Side-chain choices for a nanobody against excinuclease ABC subunit A

This site on bacterial excinuclease ABC subunit A poses a problem of mixed chemistry. Its helices and loops place leucine, isoleucine and proline beside several arginines, an aspartate and other polar groups, so a binder has to cover nonpolar surface without stranding groups that would otherwise bond to water. All structures and binding outcomes here were computed, with no measured affinities behind them.

Target sequence: MILSYADKETERLSRGERVRRFLPFERVALRKLRQLELAASINDLRIPPGNRLEILQGDRFGQHSIRINDRFRICFRWTSAGPQDVEIVDYH

Starting nanobody (VHH) sequence: QWQLVESGGGLVQAGGSLRLSCTASGFTFSDYIMGWYRQTAGNEREWVAFIFSSGFTLYADSVKGRFTISRDNAKNTVYLQMNSLKPEDTAVYYCAALESSPQSLLPENKEYWGQGTPVTVSS

Folding the sequences together gives this model.
């Protein structure tokens, strides 16, 4: 269960709203947000390998990401109660 | 102590069907992500399908609409129903189990693998 969002647009998308800048990858993003919602452990997010689950550094120390495409990732903080601060981030 | 045993492989003509089974022991089956991989000679193993403890399923693009993964927790068994088989589906198919542990805060590389069951699809 997603505990919190770090930005309003990601939260709006997760509620089923259309978000203009996410439209090109909306279906993929929603699928991966659903995977985050249902994840029982961080290990669930290793699957599929194309998620490219990463531990983040620097300004995002303590966070993880999974890949949407070459430009966008979903960043989040994993806790035993579920993911927090979930956010779609432009990584170009 | 743990074990994953695949069965159901064999030779089949293109367009045919096979059902693979994988029976698990030595761990709490219902708490694991179960999956199928396949490997052709000289290539890396590639994932085919997964079924999560929640019932969520994922399929590789190359098999969507043709393959169905399912699980029977009472029998500690995961299945791969393979329909409309093509020669390019020829591979050794491996069952895999991944622990879904809420105690881990970092990704782990713990995977359990079966010995594989060969599938040959002739044209």
């Amino acid at each position: 269960m997603i505990l919190s969002y770090a930005d309003k647009e990601t939260e709006r998308l997760s509620r089923g709203e259309r978000v203009r800048r996410f439209l090109p990858f909306e279906r993929v993003a929603l699928r991966k947000l659903r995977q985050l919602e249902l994840a029982a452990s961080i290990n669930d997010l290793r699957i599929p390998p194309g998620n490219r689950l990463e531990i983040l550094q620097g300004d995002r120390f303590g966070q993880h990401s999974i890949r949407i495409n070459d430009r966008f990732r979903i960043c989040f903080r994993w806790t035993s109660a579920g993911p927090q601060d979930v956010e779609i981030v432009d990584y170009h | 102590q743990w074990q994953l045993v695949e069965s159901g492989g064999g030779l089949v003509q293109a367009g045919g069907s096979l059902r693979l089974s994988c029976t698990a022991s030595g761990f709490t089956f219902s708490d694991y992500i179960m999956g199928w991989y396949r490997q052709t000679a000289g290539n890396e193993r590639e994932w085919v399908a997964f079924i999560f403890s929640s019932g969520f399923t994922l399929y590789a693009d190359s098999v969507k609409g043709r393959f169905t993964i399912s699980r029977d927790n009472a029998k500690n068994t995961v299945y791969l129903q393979m329909n409309s088989l093509k020669p390019e589906d020829t591979a050794v198919y491996y069952c895999a189990a991944l622990e879904s542990s809420p105690q881990s805060l970092l990704p782990e590389n713990k995977e359990y693998w079966g010995q594989g069951t060969p599938v040959t699809v002739s044209s």

Residues are numbered sequentially along each chain, not by an antibody scheme. Each step made one mutation in the best design so far and was compared with that design.

The first step was Ser54→Arg in the binder's CDR2, where serine only grazed target Leu38. Predicted affinity increased, and the mutation was carried forward. Arginine lay against target Ala40 and hydrogen-bonded to the backbone of Ala39, probably because it could reach a carbonyl that serine could not. This apparently outweighed losses in CDR3, where binder Pro107 left target Leu53, and binder Glu108 and Glu111 lost their backbone hydrogen bond and salt bridge, respectively, to target Arg46.

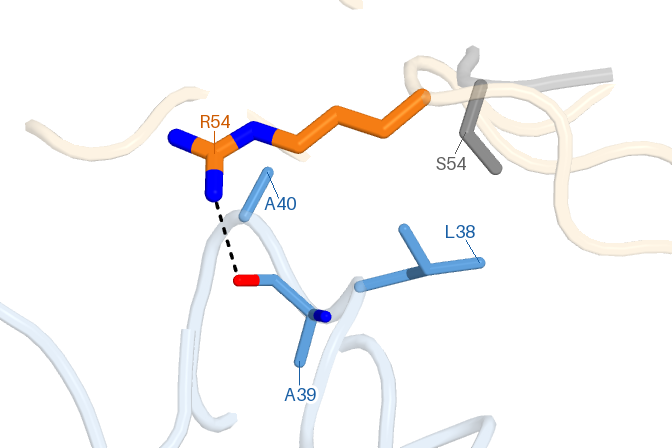
Ser54→Arg is shown with the old side chain in gray, the new one in orange, and target Leu38, Ala39 and Ala40 in blue. Here and below, any dashes link polar atoms that lie close in one sampled model; only those that persist from model to model count as bonds in the text.

Phe56→Met replaced a CDR2 ring that rested on Arg34, Gln35 and Leu38 of a target helix. The calculation disfavored it. Methionine kept Gln35 and Leu38 but lost Arg34, while binder Arg54 lost its bond to target Ala39 and binder Leu58 left target Pro48. A narrow, flexible chain probably covered the helix less well than a flat ring.

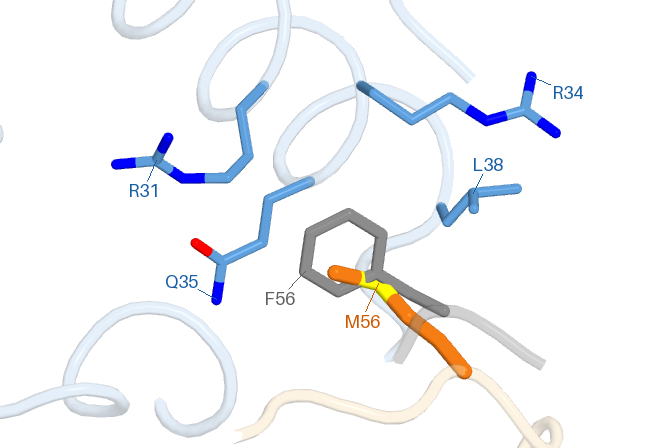
Phe56→Met is shown beside target Arg31, Arg34, Gln35 and Leu38.

Arg54→Leu exchanged the arginine that touched target Ala40 and bonded to the Ala39 backbone. Computed binding went down. Leucine still met Ala40, but its side chain had no hydrogen-bond donor, a likely reason for the decline. New contacts from binder Glu99, Leu105 and Pro107 to target Asn43, Ser80 and Leu53, respectively, did not compensate.

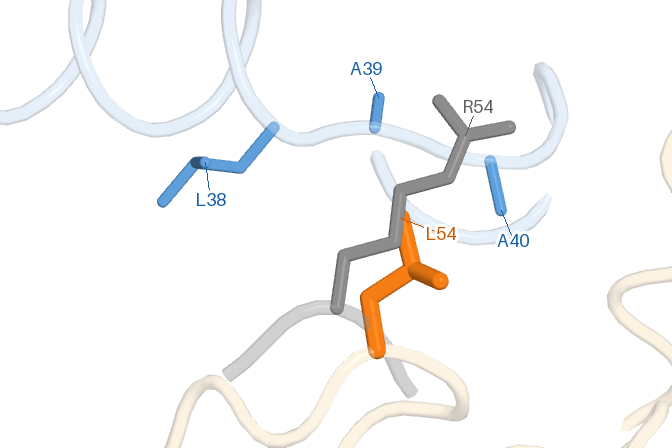
Arg54→Leu appears with target Leu38, Ala39 and Ala40.

In CDR3, Leu98→Arg altered a residue that leaned on target Ile47. Predicted affinity stayed about level, and leucine was retained. Arginine preserved the Ile47 contact but brought its positive charge near target Arg46, and binder Arg54 gained packing against target Ala39. The hydrocarbon part of the new side chain may have stood in for leucine, with any repulsion small or offset.

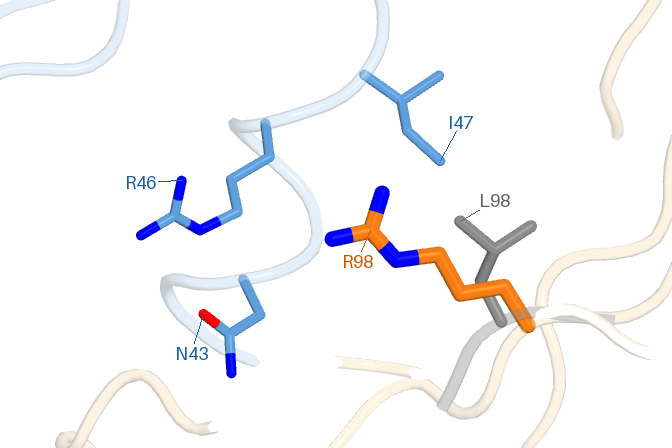
Leu98→Arg is drawn with target Asn43, Arg46 and Ile47.

Phe56→Gly removed the side chain lying across target Arg34, Gln35 and Leu38. This variant came out far behind in the prediction. The complex could not be modelled reliably, so no new contacts could be assigned. Loss of the ring's packing surface was a plausible cause, perhaps compounded by a more flexible CDR2 backbone.

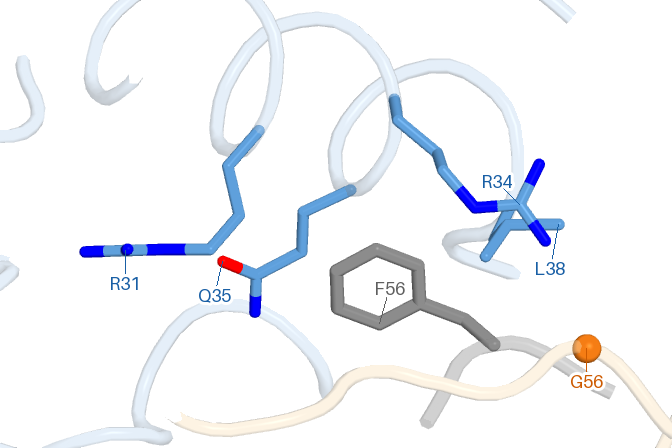
The site of Phe56→Gly is shown with target Arg31, Arg34, Gln35 and Leu38.

Arg54→Lys put a different positive residue at the position contacting target Ala39 and Ala40. Predicted affinity fell sharply. No dependable binding geometry emerged, but the result suggested that charge alone was insufficient. Lysine is shorter than arginine and ends in an amine, which may not have reproduced the hydrogen bonding of the flat guanidinium group.

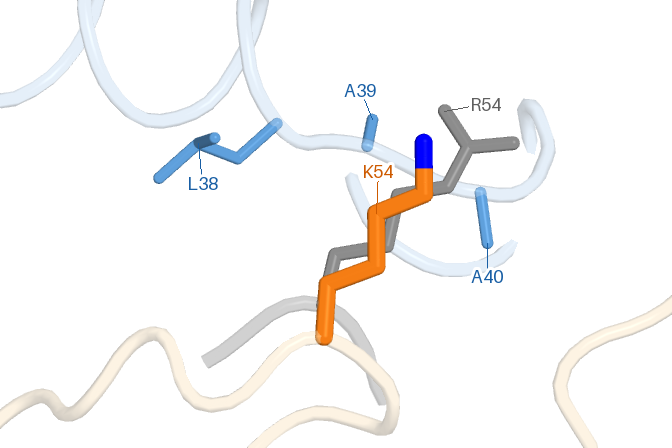
Arg54→Lys is shown near target Leu38, Ala39 and Ala40.

Phe52→Tyr added a hydroxyl to the CDR2 ring that sat against target Asp44 and Ile47. The calculation strongly disfavored the mutation and left the binder's placement uncertain. With no contacts to inspect, the cause remained open, though a snugly fitted ring might have had no room for an extra oxygen, or no suitably placed partner for it.

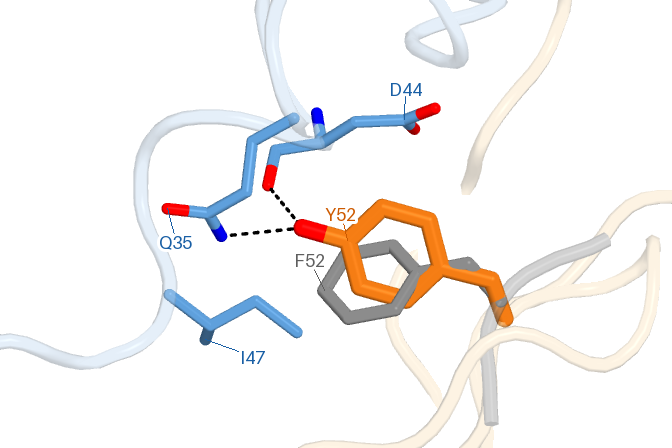
Phe52→Tyr appears beside target Gln35, Asp44 and Ile47.

Phe50→Leu changed another CDR2 ring in contact with target Ile47. It was predicted to be harmful. Leucine hardly reached Ile47, and binder Leu58 lost its own contact with that residue. The larger ring probably helped complete a nonpolar cluster around the isoleucine that a smaller hydrophobic residue left partly open.

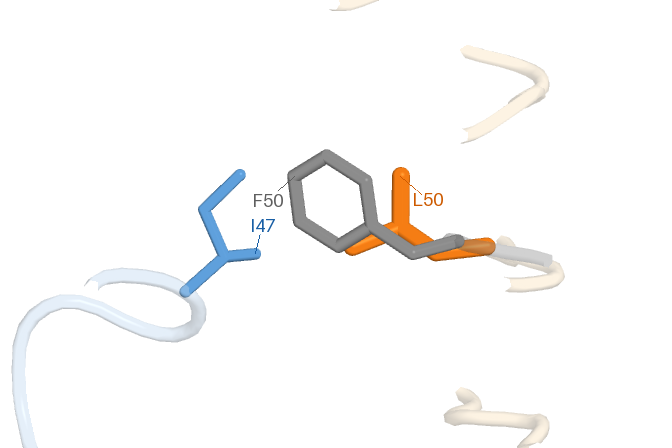
Phe50→Leu is drawn next to target Ile47.

Ser100→Lys replaced a CDR3 serine that hydrogen-bonded to target Asp44. Computed binding dropped steeply, and no trustworthy model of the complex resulted. Although lysine can pair with aspartate, its long chain may not have fitted where a short hydroxyl-bearing one already reached its partner.

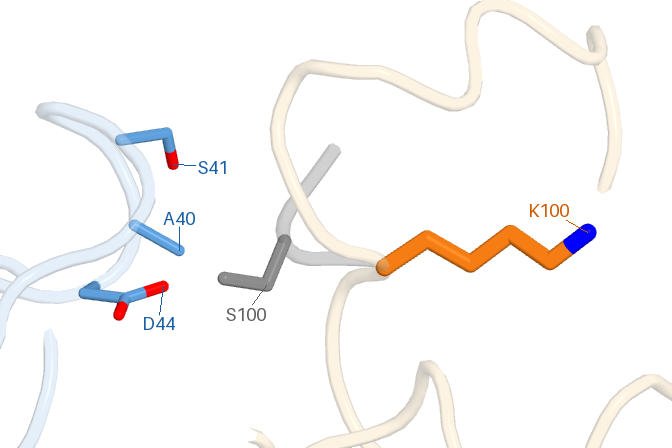
Ser100→Lys is shown with target Ala40, Ser41 and Asp44.

Further along CDR3, Leu106→Pro changed a residue that only brushed target Asn43. The mutation was predicted to be harmless but offered no clear gain, so it was not kept. Proline made no consistent contact with the target. Binder Arg54 and Pro102 gained packing on target Ala39 and Ser41, respectively, while binder Leu58 left target Ile47. The leucine side chain seemed to have contributed little in this design.

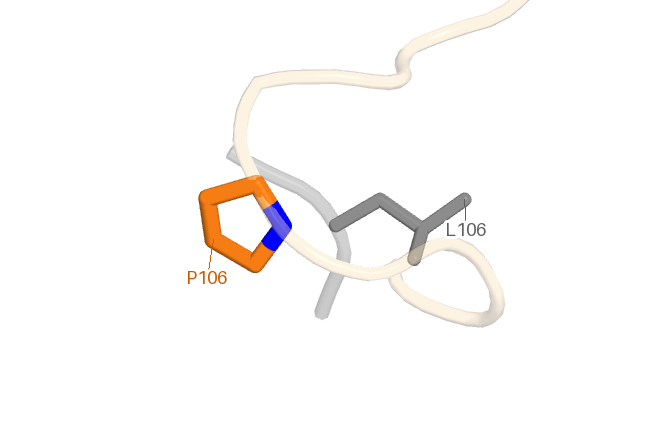
Leu106→Pro is shown with the old binder laid onto the new pose and no target residue near enough to draw.

Arg54→Met placed a long, uncharged chain where arginine met target Ala40 and the Ala39 backbone. The variant finished well behind in the prediction. Methionine settled on target Leu38 instead, while binder Phe56 lost target Arg34 and binder Leu58 lost target Pro48. Length without a hydrogen-bond donor apparently could not hold this part of CDR2 in the same arrangement.

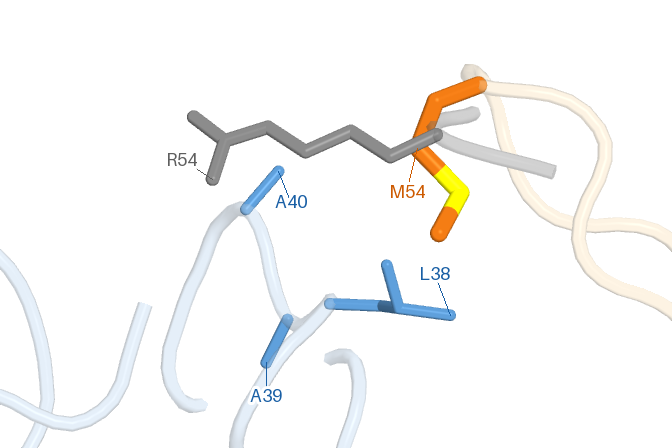
Arg54→Met appears alongside target Leu38, Ala39 and Ala40.

Arg54→Val substituted a short, branched residue for the same arginine at target Ala39 and Ala40. Predicted affinity decreased greatly. Valine made only glancing contact with target Leu38, and binder Leu58 came away from target Pro48. A salt bridge returned between binder Glu111 and target Arg46, but it seemingly could not replace arginine's reach and backbone bond.

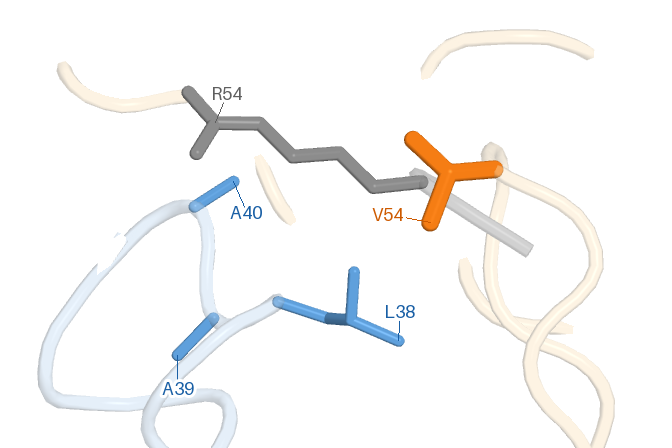
Arg54→Val is drawn with target Leu38, Ala39 and Ala40.

Leu106→Val shortened the CDR3 residue that lightly touched target Asn43. Computed binding was essentially unchanged, and leucine stayed. Valine found no lasting partner on the target. Together with the proline result, this suggested that side-chain identity mattered little here.

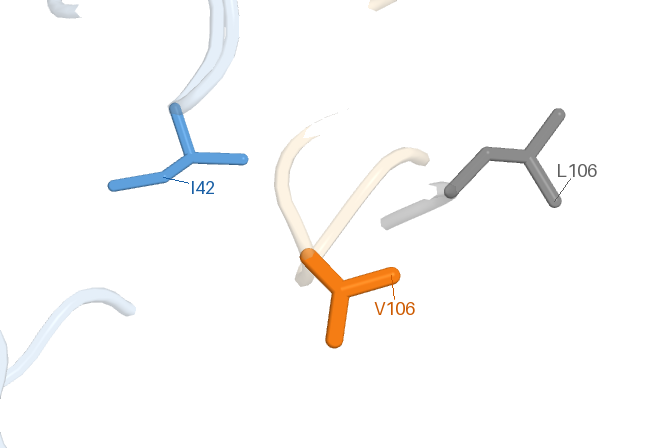
Leu106→Val is shown near target Ile42, with the old binder laid onto the new pose.

Ser53→Thr added a methyl group to a CDR2 residue in marginal contact with target Ala40. The calculation favored it, and it joined Arg54 in the best design so far. Threonine touched Ala40 just as faintly, so the contacts did not explain the gain. Its branched side chain may have steadied the loop.

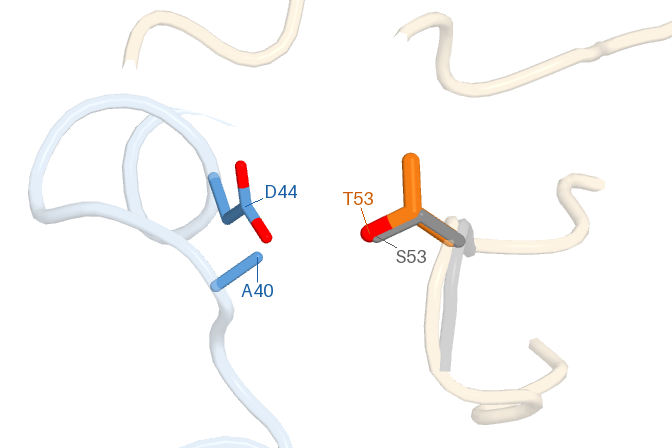
Ser53→Thr appears with target Ala40 and Asp44.

Pro102→Thr replaced a CDR3 proline that skimmed target Ser41. Computed binding went up, and the mutation was kept. Thr102 formed backbone hydrogen bonds with target Ser41 and Asn43. Its binder neighbor Gln103 gained hydrogen bonds to target Trp78 and the Ala40 backbone, along with packing against Ser80. Proline lacks an amide hydrogen and restricts the main chain, so its removal probably let the loop adopt a shape better suited to these bonds. Whether threonine in particular was needed went untested.

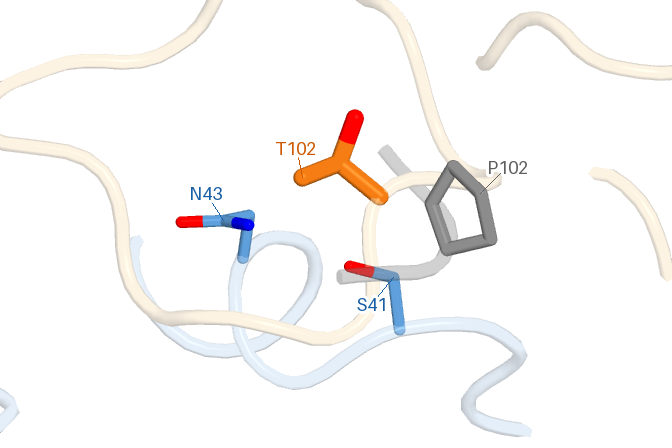
Pro102→Thr is shown beside target Ser41 and Asn43.

Ser100→Leu put a nonpolar side chain in place of the serine bonded to target Asp44. It was predicted to be very harmful. Leucine lay against target Asn43, and the Asp44 bond disappeared. Binder Thr102 and Leu106 lost backbone bonds to target Ser41 and Asn43, respectively, and binder Gln103 left target Ser80. Added packing of binder Arg54 on target Ala39, and of binder Leu105 on target Arg46 and Leu53, did not make up the difference. As with lysine, the likely trouble was extra bulk combined with loss of the hydroxyl.

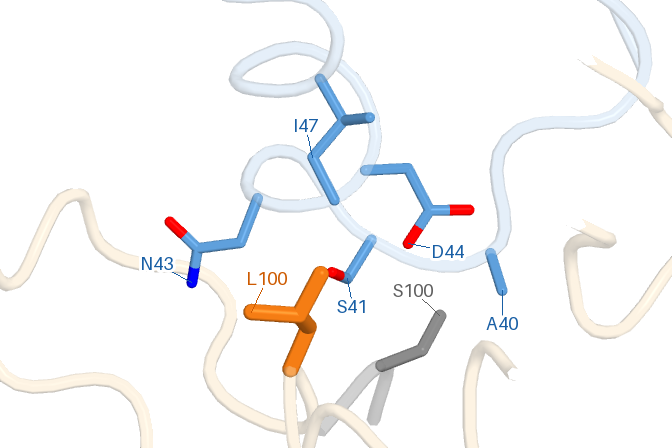
Ser100→Leu is drawn among target Ala40, Ser41, Asn43, Asp44 and Ile47.

Phe56→Asn introduced a small amide where the ring by then spanned target Arg31, Arg34, Gln35 and Leu38. The calculation heavily disfavored it. Asparagine retained only Leu38, binder Arg54 lost its packing on that residue, and binder Thr102 lost its bond to target Asn43. This outweighed new contacts from binder Gln103 to target Ser41 and binder Asn109 to target Asn43, as well as the separation of binder Lys64 from the like-charged target Arg31. As with methionine and glycine, reduced coverage of the helix was the probable cause.

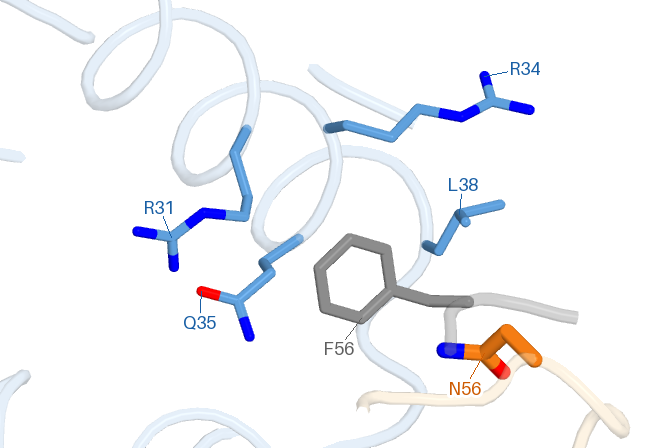
Phe56→Asn appears with target Arg31, Arg34, Gln35 and Leu38.

The best design overall carried Ser53→Thr/Ser54→Arg/Pro102→Thr. It came out far ahead of the starting nanobody in the prediction, and its interface was modelled with confidence.

Final nanobody sequence: QWQLVESGGGLVQAGGSLRLSCTASGFTFSDYIMGWYRQTAGNEREWVAFIFTRGFTLYADSVKGRFTISRDNAKNTVYLQMNSLKPEDTAVYYCAALESSTQSLLPENKEYWGQGTPVTVSS

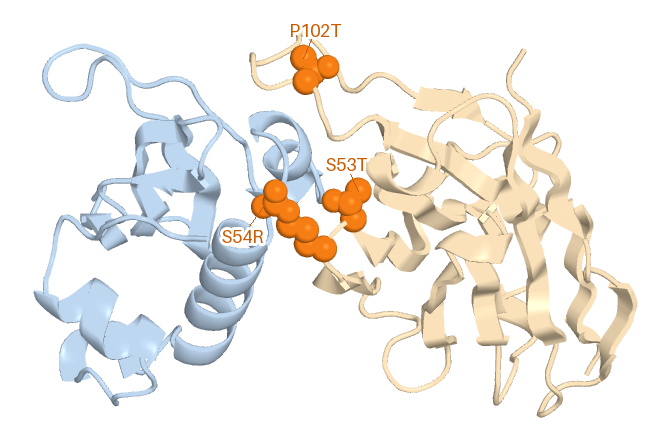
The whole final complex is shown with the target in pale blue, the binder in pale orange, and the side chains of Ser53→Thr/Ser54→Arg/Pro102→Thr as orange spheres.

Taken together, the predictions favored a binder that covered two patches of the target with nonpolar side chains. Target Ile47 was surrounded by binder Ile33, Phe50, Phe52, Leu58 and Leu98, with binder Trp47 and Leu58 on the adjacent target Pro48. Binder Phe56 covered the target helix from Arg31 to Leu38. Phenylalanine was preferred over every alternative tried at binder positions 50, 52 and 56.

Along target Ala39 to Asp44, the predictions favored well-placed hydrogen bonds. On the binder, that meant arginine at position 54 to reach the target backbone, a small serine at 100 to meet the aspartate, and threonine rather than proline at 102. In the final model, binder Gln103, Ser104, Leu106 and Asn109 extended this network, much of it around target Asn43, and binder Leu105 rested on target Ile42 and Ile55. Threonine was also preferred at binder position 53, for no evident structural reason.

The calculations argued against shrinking the binder's rings at positions 50 and 56, adding a hydroxyl at 52, putting a bulky residue at 100, or replacing Arg54 with something that matched only its charge or its hydrocarbon character. They left more freedom at binder position 98, where arginine kept the contact with target Ile47, and at 106, where proline and valine were tolerated. Those two were tested before the Leu106 backbone bonded to target Asn43 and Arg46, however, so proline in particular may not suit the final loop.